# Side-chain changes in a minibinder against an RNA-binding S4 domain-containing protein

The target was an RNA-binding S4 domain-containing protein.

Target sequence: MRLDKLLWYLRFAKTRSLAQTAIVSGHIRLNRRRVDRPAQRIAVGDILVLPVPQGIHVIEITALPGRRGPAAEASSCYRTLDAAQSNLIAADESPPAPSRTEDQEDRSS

Starting minibinder sequence: PSFEERLRYYARRLKRLAREAKSREELIRKMNEVIREGFEREGSLDLDIFFADMYVVIGYVRKGGSLKKAAELIEKYAEEVIEEYRAQ

All structures and binding effects here were computed rather than measured, and they could be mistaken.

## 1. Leu45Tyr

Leu45, in the binder's third helix, lay against target Gly55 and Ile56. Changing it to tyrosine was predicted to strengthen binding, and this candidate became the baseline. In a shifted pose, Tyr45 kept Ile56, left Gly55 and reached Ser99 in the target's tail. The longer aromatic side chain may have covered more surface at this edge.

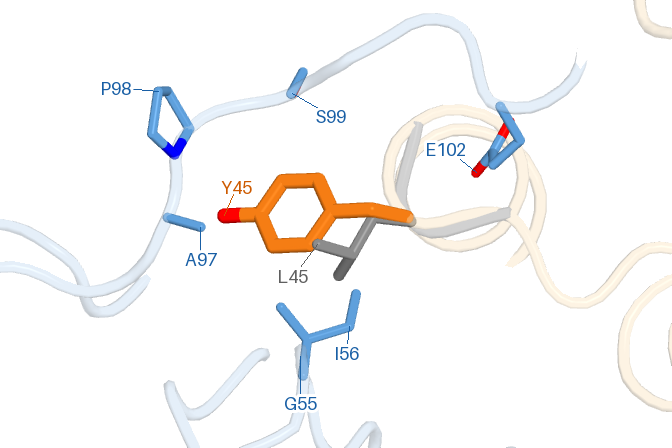
Leu45Tyr near target Gly55, Ile56 and Ser99, with the old binder overlaid on the new pose, the old side chain gray, the new one orange and target residues blue. Throughout, dashed lines are the polar contacts of just the one model drawn; only those that persist from model to model count as bonds in the text.

## 2. Tyr55Leu

Binder Tyr55, also in the third helix, rested on target Ile47 and Leu81. The leucine candidate scored below the baseline, so tyrosine stayed. Leu55 touched the same residues in a shifted pose, which left the loss without a clear explanation. Perhaps the smaller side chain filled the space less completely in this arrangement.

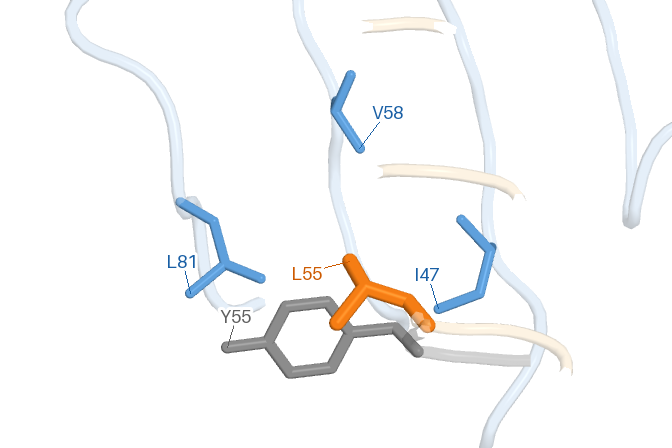
Tyr55Leu with target Ile47, Val58 and Leu81.

## 3. Phe39Leu

From the binder's second helix, Phe39 contacted target Val58, Leu81 and Asp82. Leucine here was strongly disfavored by the calculation and was dropped. Leu39 retained only Asp82, and as the binder moved, its Ile49 also lost touch with target Arg29. Leucine probably lacked the reach and flat face needed to cover the hydrophobic Val58 and Leu81.

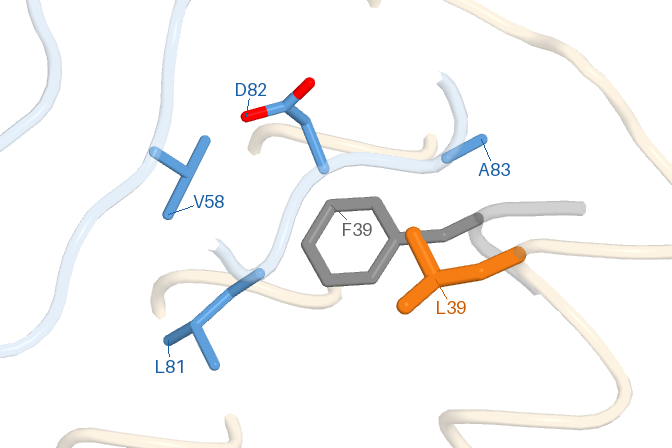
Phe39Leu with target Val58, Leu81 and Asp82.

## 4. Glu84Phe

Glu84, in the binder's fourth helix, formed a salt bridge with target Arg29. With phenylalanine in its place, predicted affinity decreased, and the baseline stood. Phe84 found no lasting partner. An aromatic ring can stack against arginine, but here the change apparently gave up a charge pair for nothing.

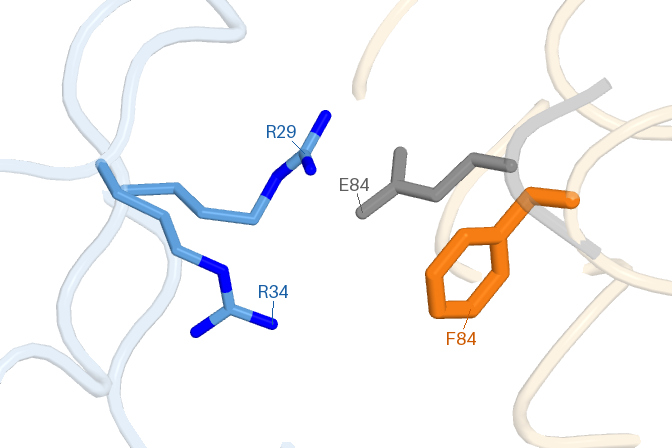
Glu84Phe with target Arg29 and Arg34.

## 5. Phe39Trp

This candidate enlarged the binder ring that met target Val58, Leu81 and Asp82. The change was expected to hurt and was not kept. Trp39 held Val58 and Asp82 but lost Leu81, while the pose shifted and binder Tyr55 came away from target Ile47. Being aromatic was seemingly not enough, as the larger ring may have displaced its neighbors.

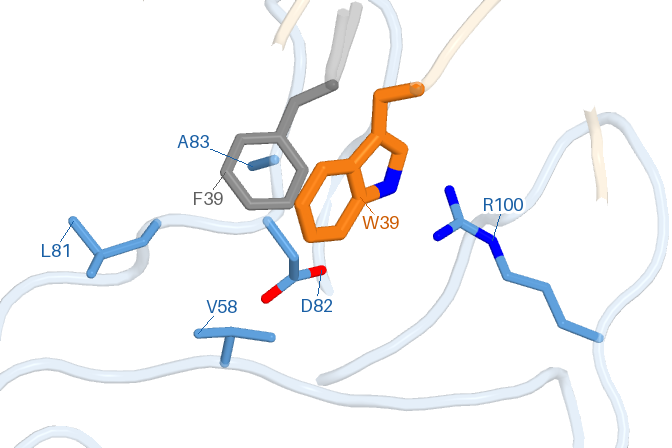
Phe39Trp with target Val58, Leu81 and Asp82.

## 6. Val56Thr

Binder Val56, in the third helix, nestled against target Asn31, Arg32 and Ile47. Threonine was predicted to weaken binding greatly, so valine remained. Thr56 touched only Arg32. Threonine has nearly valine's shape but trades a methyl group for a hydroxyl, suggesting that the spot beside Ile47 needed a nonpolar surface.

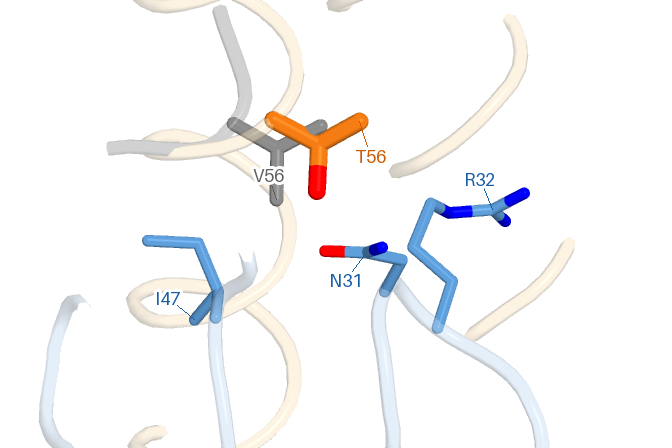
Val56Thr with target Asn31, Arg32 and Ile47.

## 7. Leu73Lys

Leu73, in the binder's fourth helix, had no persistent contact with the target. The lysine candidate scored about level with the baseline and was not adopted. Lys73 also stayed clear of the target, which probably explained why the added charge mattered so little.

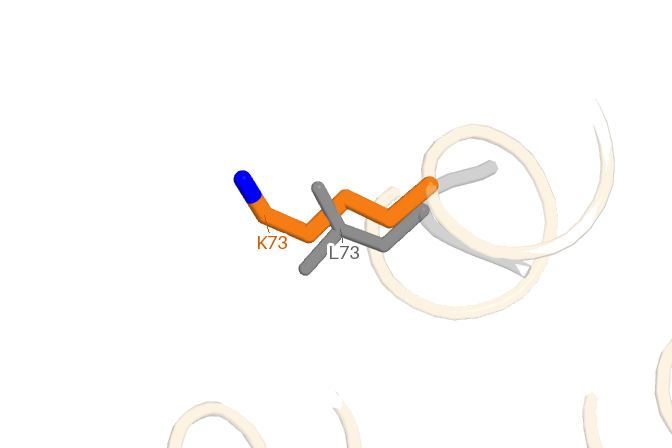
Leu73Lys, with no target residue near enough to be drawn.

## 8. Val56Tyr

Here tyrosine replaced the small binder valine that sat against target Asn31, Arg32 and Ile47. Predicted affinity fell sharply, and the change was discarded. Tyr56 touched the same residues and hydrogen-bonded to both the side chain and backbone of Asn31, but the binder adopted a different pose. The ring likely did not fit the original arrangement, and the new hydrogen bonds did not compensate.

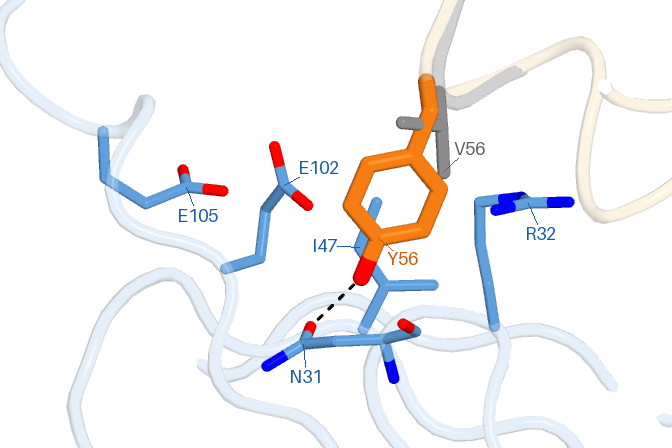
Val56Tyr near target Asn31, Arg32 and Ile47, with the old binder overlaid on the new pose.

## 9. Val56Ile

Isoleucine added a single carbon to the binder side chain facing target Asn31, Arg32 and Ile47. This candidate scored far below the baseline, and Val56 stayed. Ile56 preserved those contacts, yet the pose shifted and binder Tyr55 lost target Ile47. Taken with threonine and tyrosine, this pointed to a tight site that tolerated neither polarity nor extra bulk.

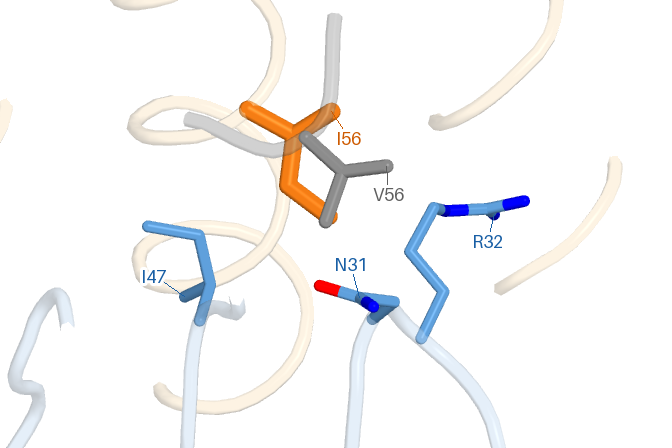
Val56Ile with target Asn31, Arg32 and Ile47.

## 10. Phe39Met

Flexible methionine took the place of the binder ring lying on target Val58, Leu81 and Asp82. The calculation disfavored it, and Phe39 was retained. Met39 touched target Ile56 instead. In the shifted pose, binder Tyr55 moved from target Ile47 to Val58, and binder Ala52 lost Val58. Phenylalanine's size and rigid shape seemed to suit this position better than any of these substitutes.

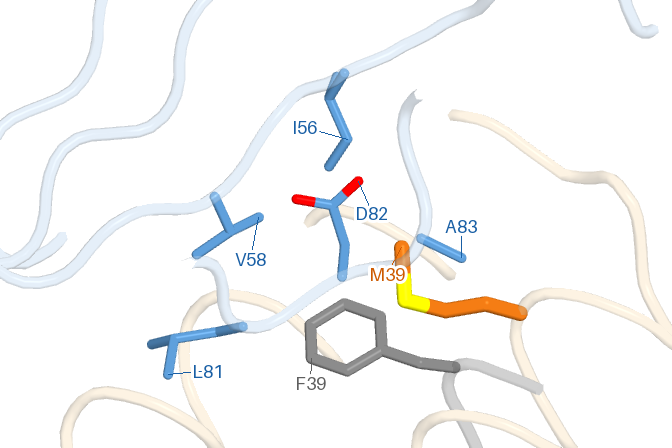
Phe39Met with target Ile56, Val58, Leu81 and Asp82.

## 11. Gly59Val

Gly59, in the binder's third helix, had no side chain and no stable target contact. Valine was favored by the calculation and joined Tyr45 in the baseline. Val59 reached target Ile47, Glu60 and Leu81, probably filling a vacant, largely hydrophobic space.

The binder also resettled. Its Phe39 moved from target Val58 to Ile56, its Ala52 from target Val58 to Val49, and its Tyr55 from target Ile47 to Val58.

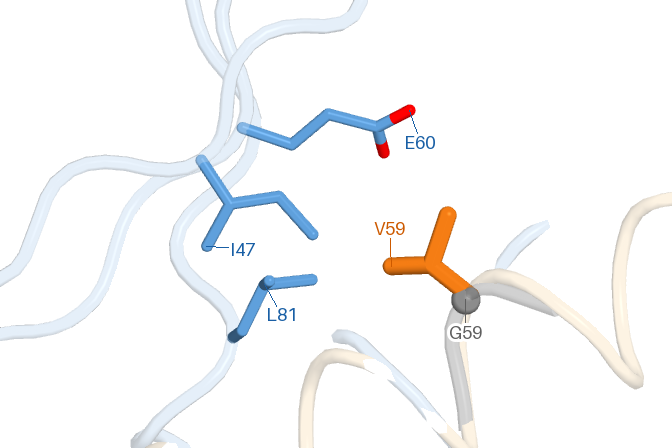
Gly59Val near target Ile47, Glu60 and Leu81, with the old binder overlaid on the new pose.

## 12. Tyr55Leu

In the Val59 baseline, binder Tyr55 contacted target Val58, Leu81 and Asp82 and hydrogen-bonded to the Leu81 backbone. Leucine increased the predicted affinity and was carried forward. With another shift in pose, Leu55 kept these neighbors without the hydrogen bond.

The same change had been disfavored in candidate 2, when position 59 was glycine. Once Val59 occupied the space by target Ile47, a more compact residue at 55 plausibly fitted better. The value of a change could thus depend on its neighbor one helical turn away.

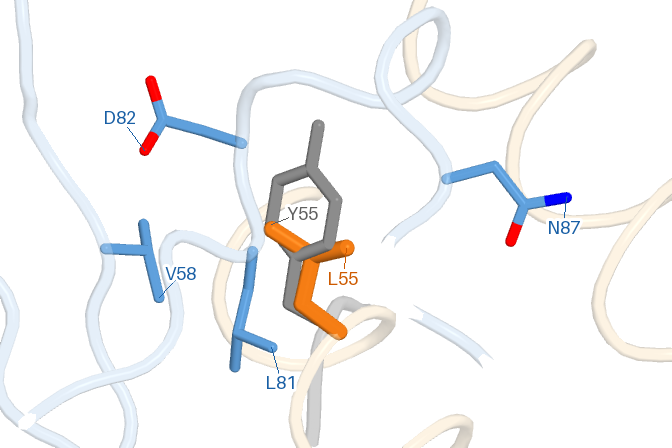
Tyr55Leu with target Val58, Leu81 and Asp82.

## 13. Ala52Ile

Ala52, in the binder's third helix, now sat against target Val49. Isoleucine was expected to hurt badly and was rejected. The calculation could not place this candidate on the target reliably, so there were no contacts to interpret. A likely cause was that the helix approached too closely to leave room for a branched side chain.

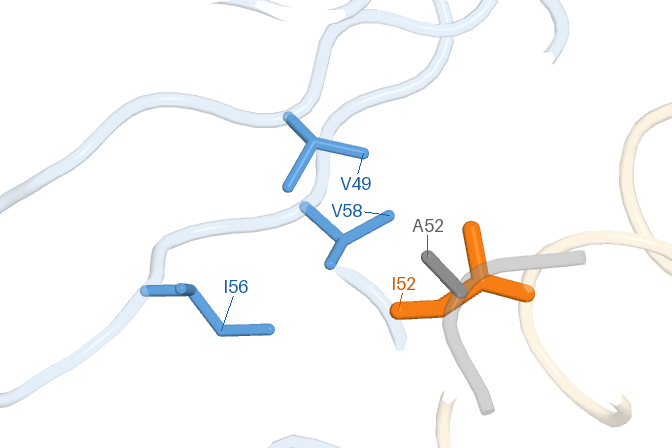
Ala52Ile with target Val49, Ile56 and Val58.

## 14. Val59Glu

Binder Val59 lay among target Ile47, Glu60 and Leu81. Glutamate was predicted to weaken binding, and valine was kept. Glu59 still touched Ile47 and Leu81 and formed a salt bridge with target Arg79, but it sat near the like-charged Glu60, which lost its salt bridge to binder Arg62. Hydrogen bonds also appeared with Arg100 and Asp103 in the target's tail. Repulsion and the cost of placing a charge against hydrophobic residues probably outweighed these gains.

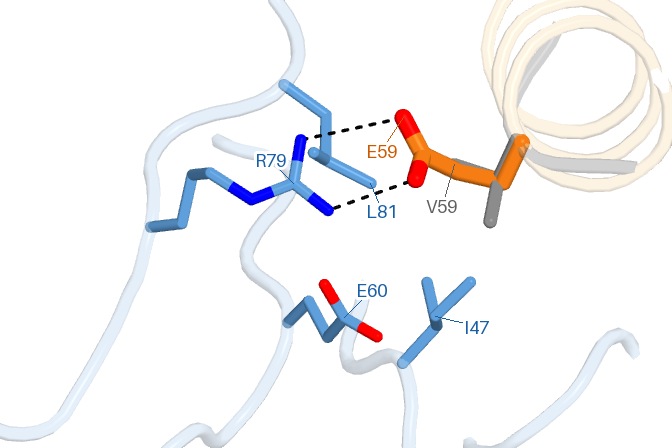
Val59Glu near target Ile47, Glu60, Arg79 and Leu81, with the old binder overlaid on the new pose.

## 15. Asp48Met

Asp48, in the binder's third helix, leaned on target Ile56. Methionine left predicted affinity essentially unchanged, and the baseline was retained. Met48 kept Ile56 and added target Gly55. The position may have been too peripheral for extra hydrophobic contact to matter much.

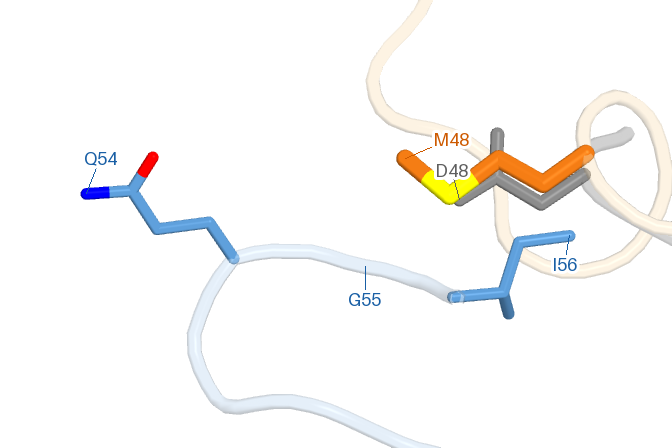
Asp48Met with target Gln54, Gly55 and Ile56.

## 16. Arg36Gln

In the baseline, Arg36 of the binder's second helix touched target Ala84. Glutamine was expected neither to help nor to hurt appreciably, so arginine stayed. The pose shifted, and Gln36 only grazed target Leu81, Asp82 and Ala83. The arginine's charge and length apparently contributed little.

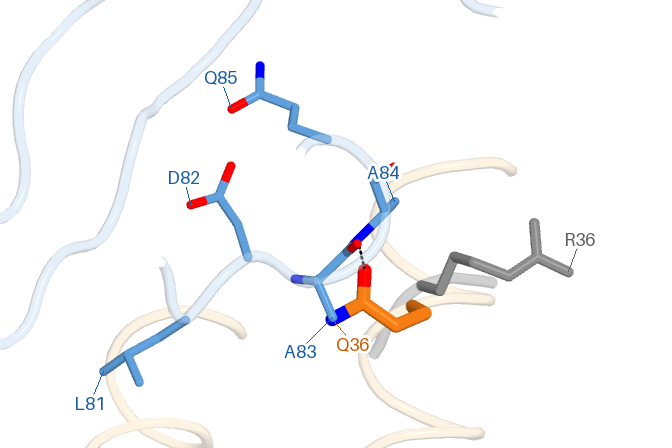
Arg36Gln with target Leu81, Asp82, Ala83 and Ala84.

## 17. Glu80Gln

Glu80, in the binder's fourth helix, made a salt bridge with target Arg32. The glutamine candidate scored far below the baseline and was set aside. Gln80 still hydrogen-bonded to Arg32, but the binder took up another pose. Because glutamine is nearly the same size as glutamate, the negative charge was probably what helped anchor this side of the interface.

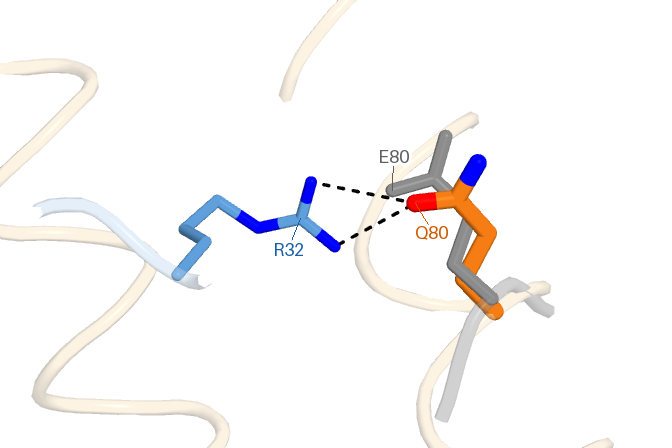
Glu80Gln with target Arg32.

## 18. Tyr77Trp

Binder Tyr77, a turn away from Glu80, also lay against target Arg32. Tryptophan lowered the predicted affinity and was not kept. Trp77 still met Arg32, but the pose shifted. Binder Phe39 traded target Ile56 for Val58 and Leu81, binder Ala52 moved from target Val49 to Val58, and binder Leu55 lost Val58. The bulkier ring may have nudged the binder out of the fit it had with Val59 and Leu55.

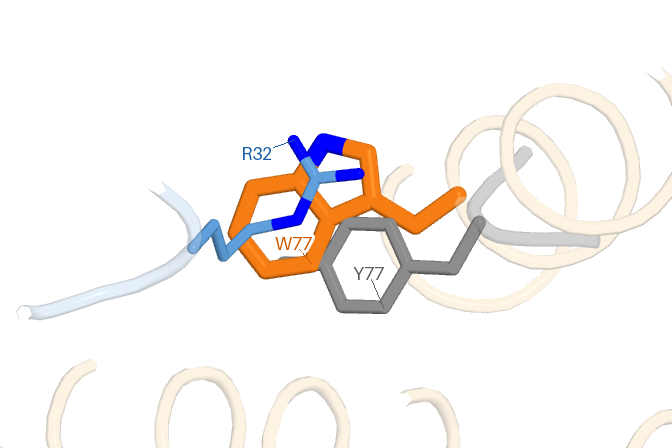
Tyr77Trp with target Arg32.

## The final design

The best design was candidate 12, which carried Leu45Tyr/Tyr55Leu/Gly59Val. It scored far above the starting design, and its interface was predicted with confidence.

Final sequence: PSFEERLRYYARRLKRLAREAKSREELIRKMNEVIREGFEREGSYDLDIFFADMLVVIVYVRKGGSLKKAAELIEKYAEEVIEEYRAQ

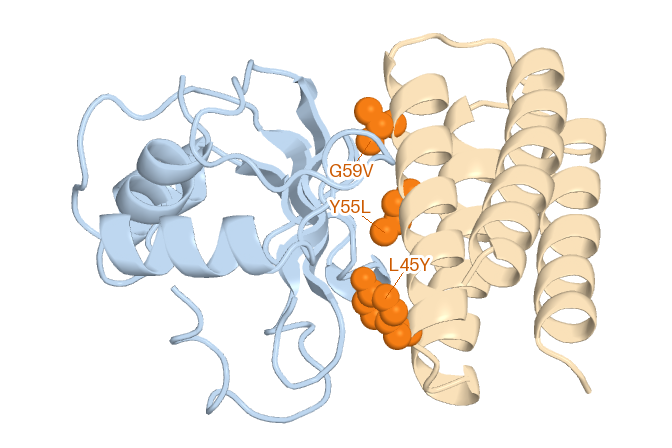
The final complex, with the target pale blue, the binder pale orange and the side chains that differ from the start shown as orange spheres.

## What this target wanted from a binder

The predictions favored a closely fitted hydrophobic face over target Ile47, Val49, Ile56, Val58 and Leu81. On the binder, that meant small alanine at 52, compact nonpolar valines at 56 and 59, phenylalanine at 39 and tyrosine at 45. Leucine was preferred at 55, but only with Val59 present.

Beside this patch, the calculations favored acidic partners for the target's arginines: binder Glu80 for Arg32 and Glu84 for Arg29, with Tyr77 lying against Arg32. Binder Asp53 also paired with target Arg32, and binder Arg62 and Lys63 with target Glu60, though these positions were never varied. Binder positions 36, 48 and 73 were indifferent to the changes tried.

The predictions argued against extra bulk at binder positions 39, 52, 56 and 77, a non-aromatic residue at 39, a hydroxyl at 56, a negative charge at 59, and removing the charge at 80 or 84. New hydrogen bonds or salt bridges were not expected to make up for a poorer fit on the hydrophobic patch.